Client: A methionine on one of the target's helices sits between both helices of my 76-residue minibinder. The target is a DUF4189 domain-containing protein from Lysobacter capsici, possibly just one domain of it.

Target: MKPCHATGLLLLLTANLASAEGACPPGQYQTTPPGVAGPVGCAPIPEREKTRQQWTNQWGALANDGQKTWGISESMPSKKMAISEAMDDCLTRGGKSCKLKLVYSNQCAAIVGTQKNSVVSRAATKDKAINFAADDCRRKAGNNVCWTYYSGCSLPIKTGE

Starting binder: SEEELEENMRELLQLMQELKQGLISMAILLRRIKDNAKDPEKKAAAEKALEKVEGFYEIHKESARKVRKEIRKALQ

Consultant: That is the target's Met81, contacted by the binder's Ala27, Glu54 and Tyr57. Its helix also carries Ser84, Glu85 and Asp88, and the preceding loop holds Met76 and Pro77. Every structure and outcome here is computed rather than measured.

Client: What does Y57F do, in the binder's second helix?

Consultant: It is predicted to destabilize the complex. Tyr57 lies against Met81 and hydrogen-bonds to Glu85. Phenylalanine lacks the hydroxyl, and the binder has no reliable placement, so that bond may matter in this design.

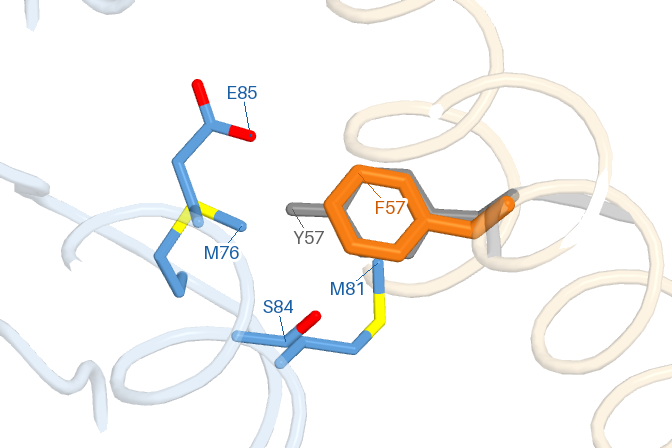
Y57F is laid onto the earlier pose, with the old side chain gray, the new one orange, and target Met76, Met81, Ser84 and Glu85 blue. In every panel, a dashed line is a polar contact in that particular model; some don't hold up in repeat predictions, and the text doesn't count them.

Client: And Q17F, in the first helix?

Consultant: Predicted stability is about the same. Neither side chain keeps hold of the target. The binder shifts and its Arg68 gains a hydrogen bond to Thr92, without evident benefit.

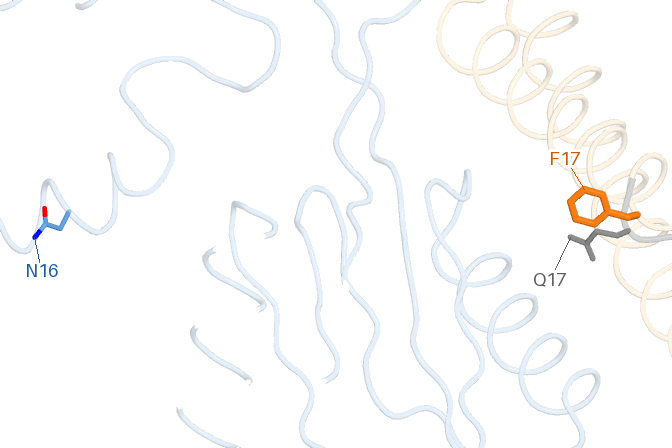
Q17F is shown with target Asn16.

Client: What about L19F, along that helix?

Consultant: This replacement is computed to be neutral. The pose moves, but the ring, like the leucine, finds no lasting partner on the target.

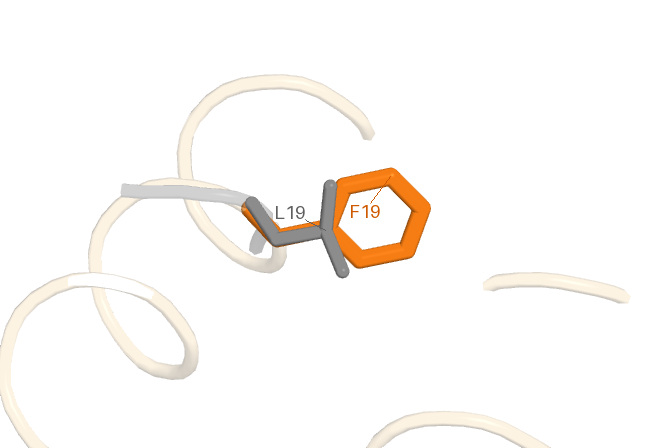
L19F is shown with the old binder laid onto the new pose and no target residue close enough to draw.

Client: How does Q21Y/K61Y fare?

Consultant: The pair is predicted to destabilize the complex greatly. Gln21 has no regular target contact, whereas the binder's Lys61 hydrogen-bonds to Ser84 and rests against it and Asp88. The variant has no dependable pose. A rigid ring may fit poorly at 61, but the two replacements cannot be judged separately.

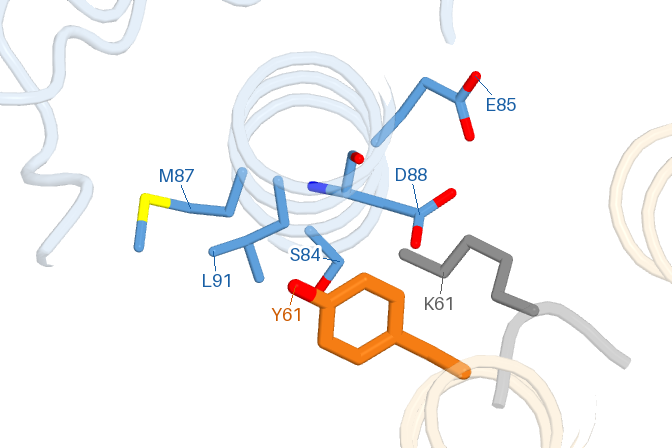
K61Y is shown with target Ser84, Glu85, Met87, Asp88 and Leu91.

Client: And L15M, in the first helix?

Consultant: The prediction is essentially unchanged. The binder shifts, but neither hydrophobic side chain consistently touches the target.

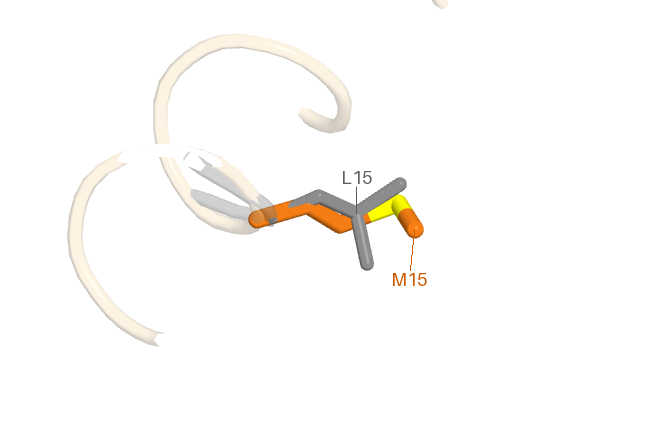
L15M is shown with the old binder laid onto the new pose and no target residue within drawing range.

Client: What happens with K20T?

Consultant: This step is predicted to destabilize the complex. Lys20 reaches from the binder's first helix to form a salt bridge with Glu85. Threonine is short and uncharged, which plausibly explains why the placement becomes uncertain.

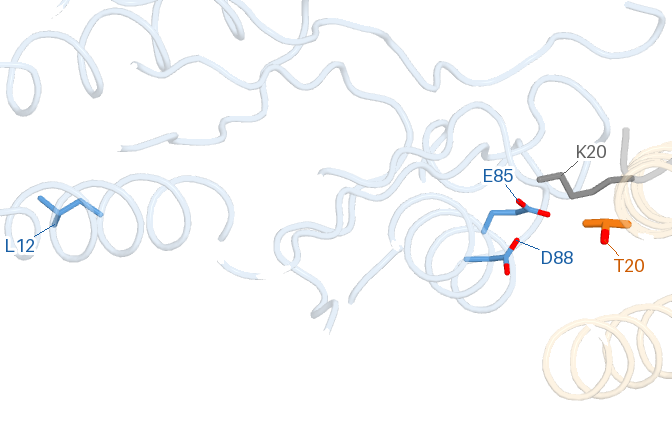
K20T is shown with target Leu12, Glu85 and Asp88.

Client: What about E54Q/Y57P?

Consultant: A large destabilization of the complex is predicted. Both original residues lie against Met81, and no trustworthy pose remains. Proline removes the ring and its bond to Glu85 and tends to break helices, making it the likelier cause, though this step does not isolate it.

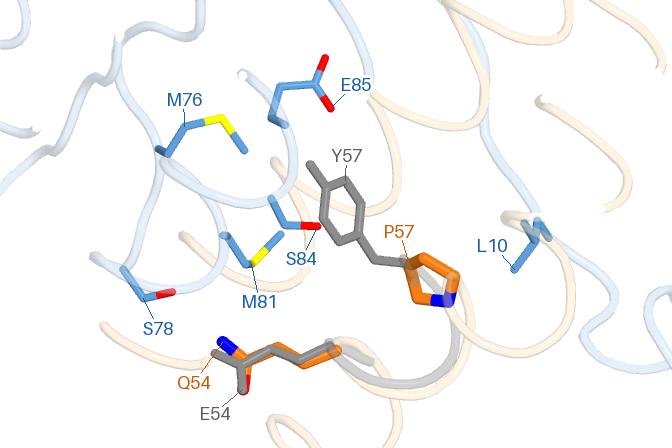
E54Q/Y57P is laid onto the earlier pose, with target residues including Met76, Ser78, Met81, Ser84 and Glu85.

Client: And E18M/K38H?

Consultant: Together they leave predicted stability much as it is. Position 18, in the first helix, stays out of steady contact. In the binder's loop, Lys38 grazes the target's Glu161, and after a shift His38 only brushes Arg48.

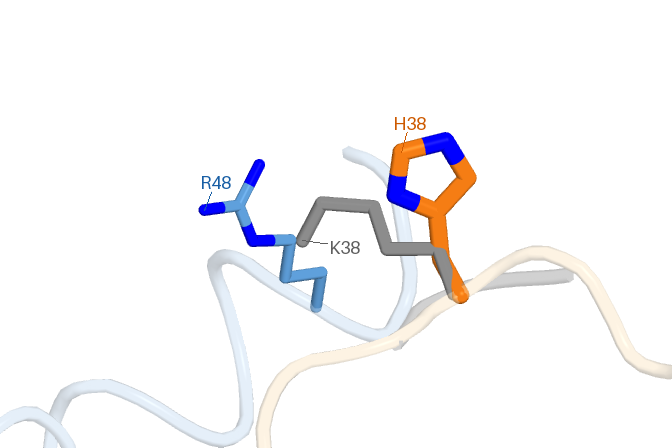
K38H is shown with target Arg48, the old binder laid onto the new pose.

Client: What does I28T do?

Consultant: It is predicted to stabilize the complex, and becomes the current lead. Ile28, in the first helix, presses against Pro77, while the smaller threonine hardly reaches it. The binder repositions, bringing its Arg31 against the target's Trp59 and its Asp35 into hydrogen bonding with Asn57. The benefit may come from that repositioning.

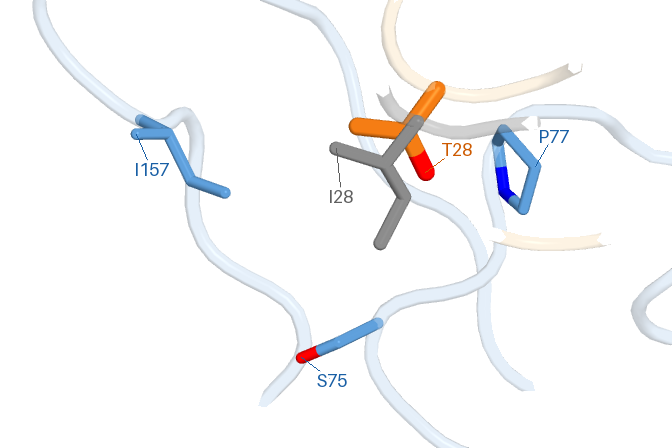
I28T is shown with target Ser75, Pro77 and Ile157.

Client: With that carried forward, what about K61L?

Consultant: This is predicted to stabilize the complex greatly, so it joins the current lead. Leucine gives up lysine's hydrogen bonds to Ser84 and nestles against Ser84 and Asp88. The binder's Tyr57 gains packing with Met76 and Ser84, and its Arg65 with Leu91. Contacts from Ile24 to Met81, Arg31 to Trp59 and Asp35 to Asn57's backbone are lost. A compact nonpolar side chain seems to seat the second helix better, even beside an acidic residue.

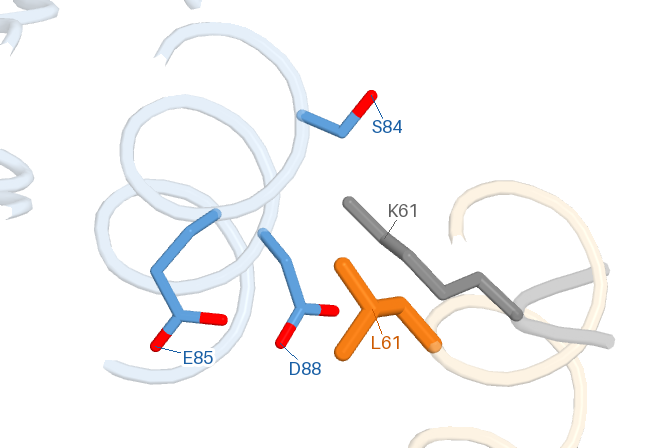
K61L is shown with target Ser84, Glu85 and Asp88.

Client: And Q17D?

Consultant: No real change is predicted. Aspartate, like glutamine and phenylalanine here, makes no sustained contact with the target.

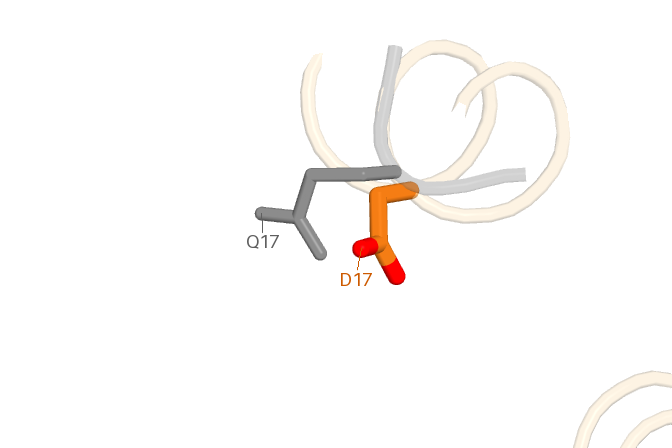
Q17D is shown with no target residue near enough to draw.

Client: What about E54Q alone?

Consultant: The replacement is predicted to destabilize the complex. Like glutamate, glutamine hydrogen-bonds to Ser78 and lies against Lys80 and Met81, and the binder's Arg31 even gains a bond to Asn57's backbone. The contacts don't explain the loss, though glutamate's charge may be useful near Lys80.

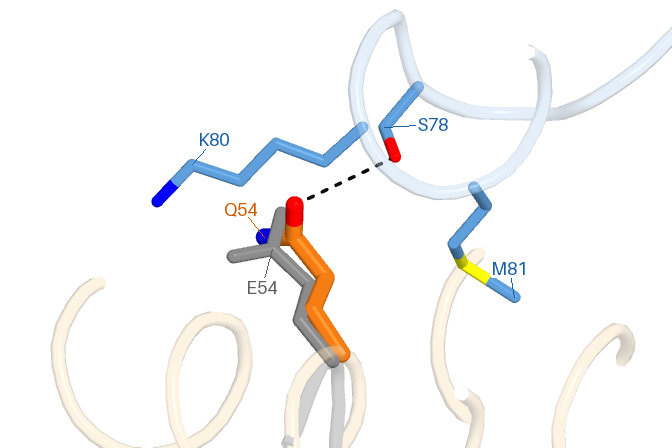
E54Q is shown with target Ser78, Lys80 and Met81, the old binder laid onto the new pose.

Client: How does Y57F fare in the current lead?

Consultant: Here it is predicted to be neutral, and tyrosine stays. The hydrogen bond to Glu85 goes, but the ring still sits against Met76, Met81 and Ser84 and now touches Glu85. Arg31 again bonds to Asn57's backbone. Broader packing than in the starting design may make the hydroxyl dispensable.

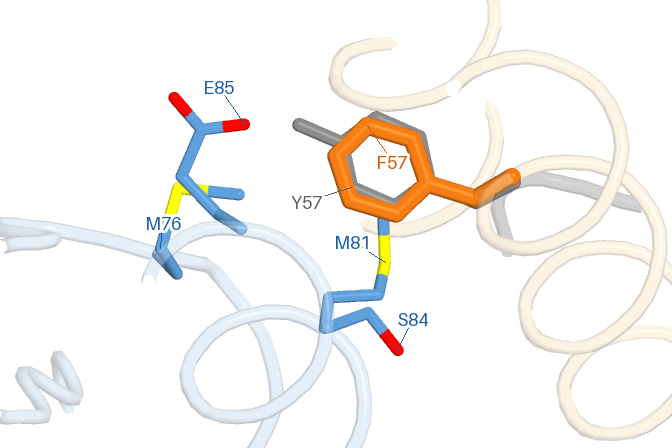
Y57F is shown with target Met76, Met81, Ser84 and Glu85.

Client: And R31I/E58A?

Consultant: The pair is predicted to stabilize the complex, and both enter the current lead. In the first helix, Arg31's hydrogen bond to Pro77's backbone gives way to isoleucine lying against that proline, a natural nonpolar match. In the second, position 58 only skims Ser84 before and after, and alanine suits a helix. The binder's Ile24 regains Met81, while Ala27 loses Pro77. Neither replacement can be credited alone.

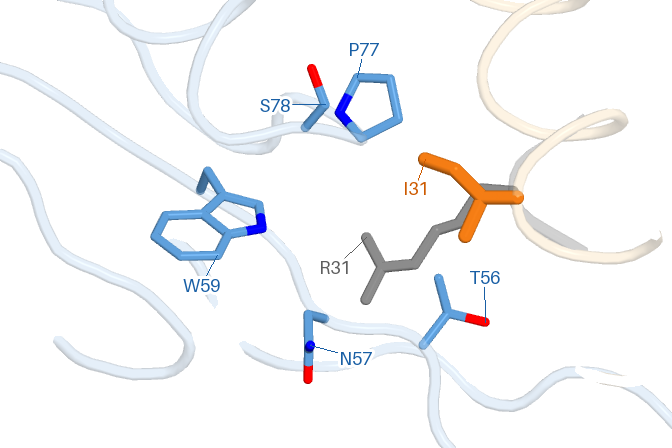
R31I is shown with target Thr56, Asn57, Trp59, Pro77 and Ser78.

Client: What about S1N?

Consultant: Computed stability holds level. Neither residue at the binder's amino terminus engages the target consistently.

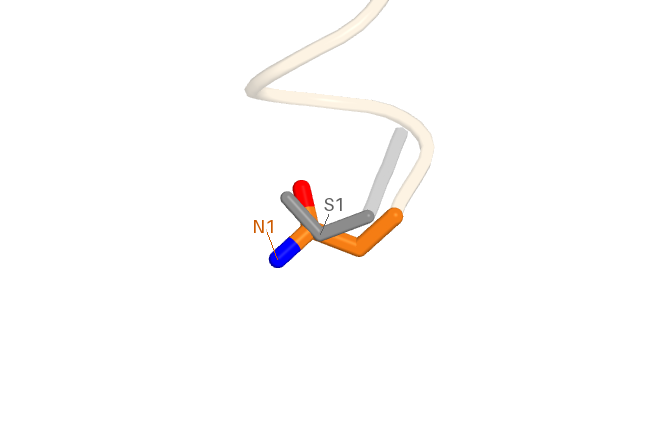
S1N is shown with the old binder laid onto the new pose and no target residue close enough to draw.

Client: And Y57F, with Ile31 and Ala58 present?

Consultant: It is predicted neither to stabilize nor to destabilize the complex, so tyrosine remains. Phenylalanine loses the bond to Glu85 but keeps Met76, Met81 and Ser84, again suggesting that the ring matters most.

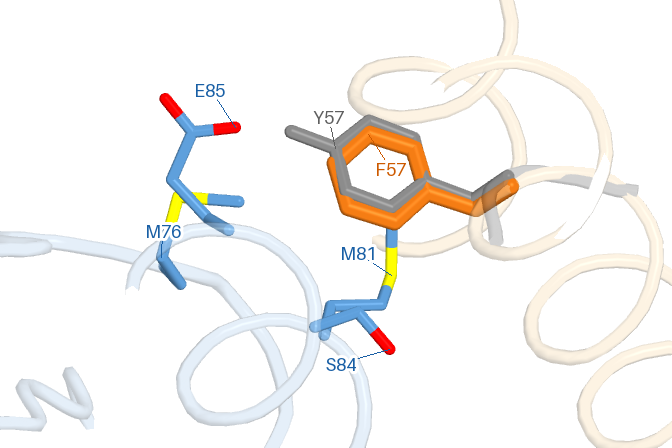
Y57F is shown beside target Met76, Met81, Ser84 and Glu85.

Client: Which design comes out best overall?

Consultant: The one carrying I28T/R31I/E58A/K61L. Its complex is predicted to be far more stable than the starting one, with a confidently modelled interface.

Final binder: SEEELEENMRELLQLMQELKQGLISMATLLIRIKDNAKDPEKKAAAEKALEKVEGFYAIHLESARKVRKEIRKALQ

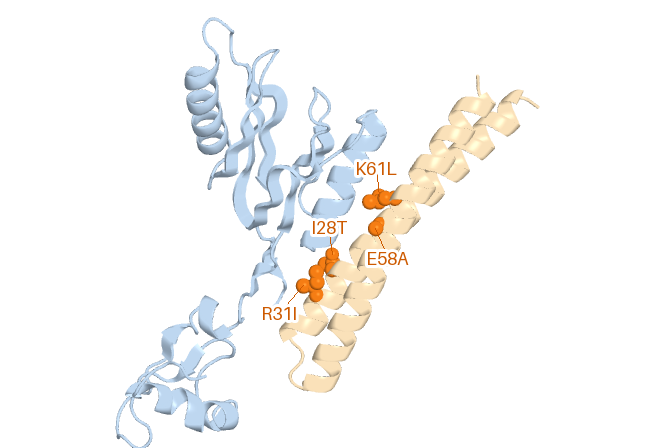
The whole final complex shows the target in pale blue, the binder in pale orange, and side chains that differ from the start as orange spheres.

Client: So what does this target want from a binder?

Consultant: The predictions favor nonpolar cover over the target's Met76, Pro77 and Met81, supplied by the binder's Ile24, Ala27, Ile31 and an aromatic ring at 57. They favor leucine at 61 against Ser84 and Asp88, and threonine over isoleucine at 28.

Around that core, they favor Lys20 paired with Glu85, and an acidic Glu54 beside Ser78 and Lys80. The binder's Arg65 meets Asp88, Leu91 and Thr92, while its Arg68 and Asn36 hydrogen-bond to Thr92 and Gln54 respectively, though no step tests those positions.

They argue against trading away the charge at 20 or 54, and against dropping Tyr57's hydroxyl before its ring is well packed. Proline at 57 and tyrosine at 61 are suspect, though each appears only in a pair. The replacements tried at 1, 15, 17, 18, 19 and 38, which have little target contact, offer no predicted gain.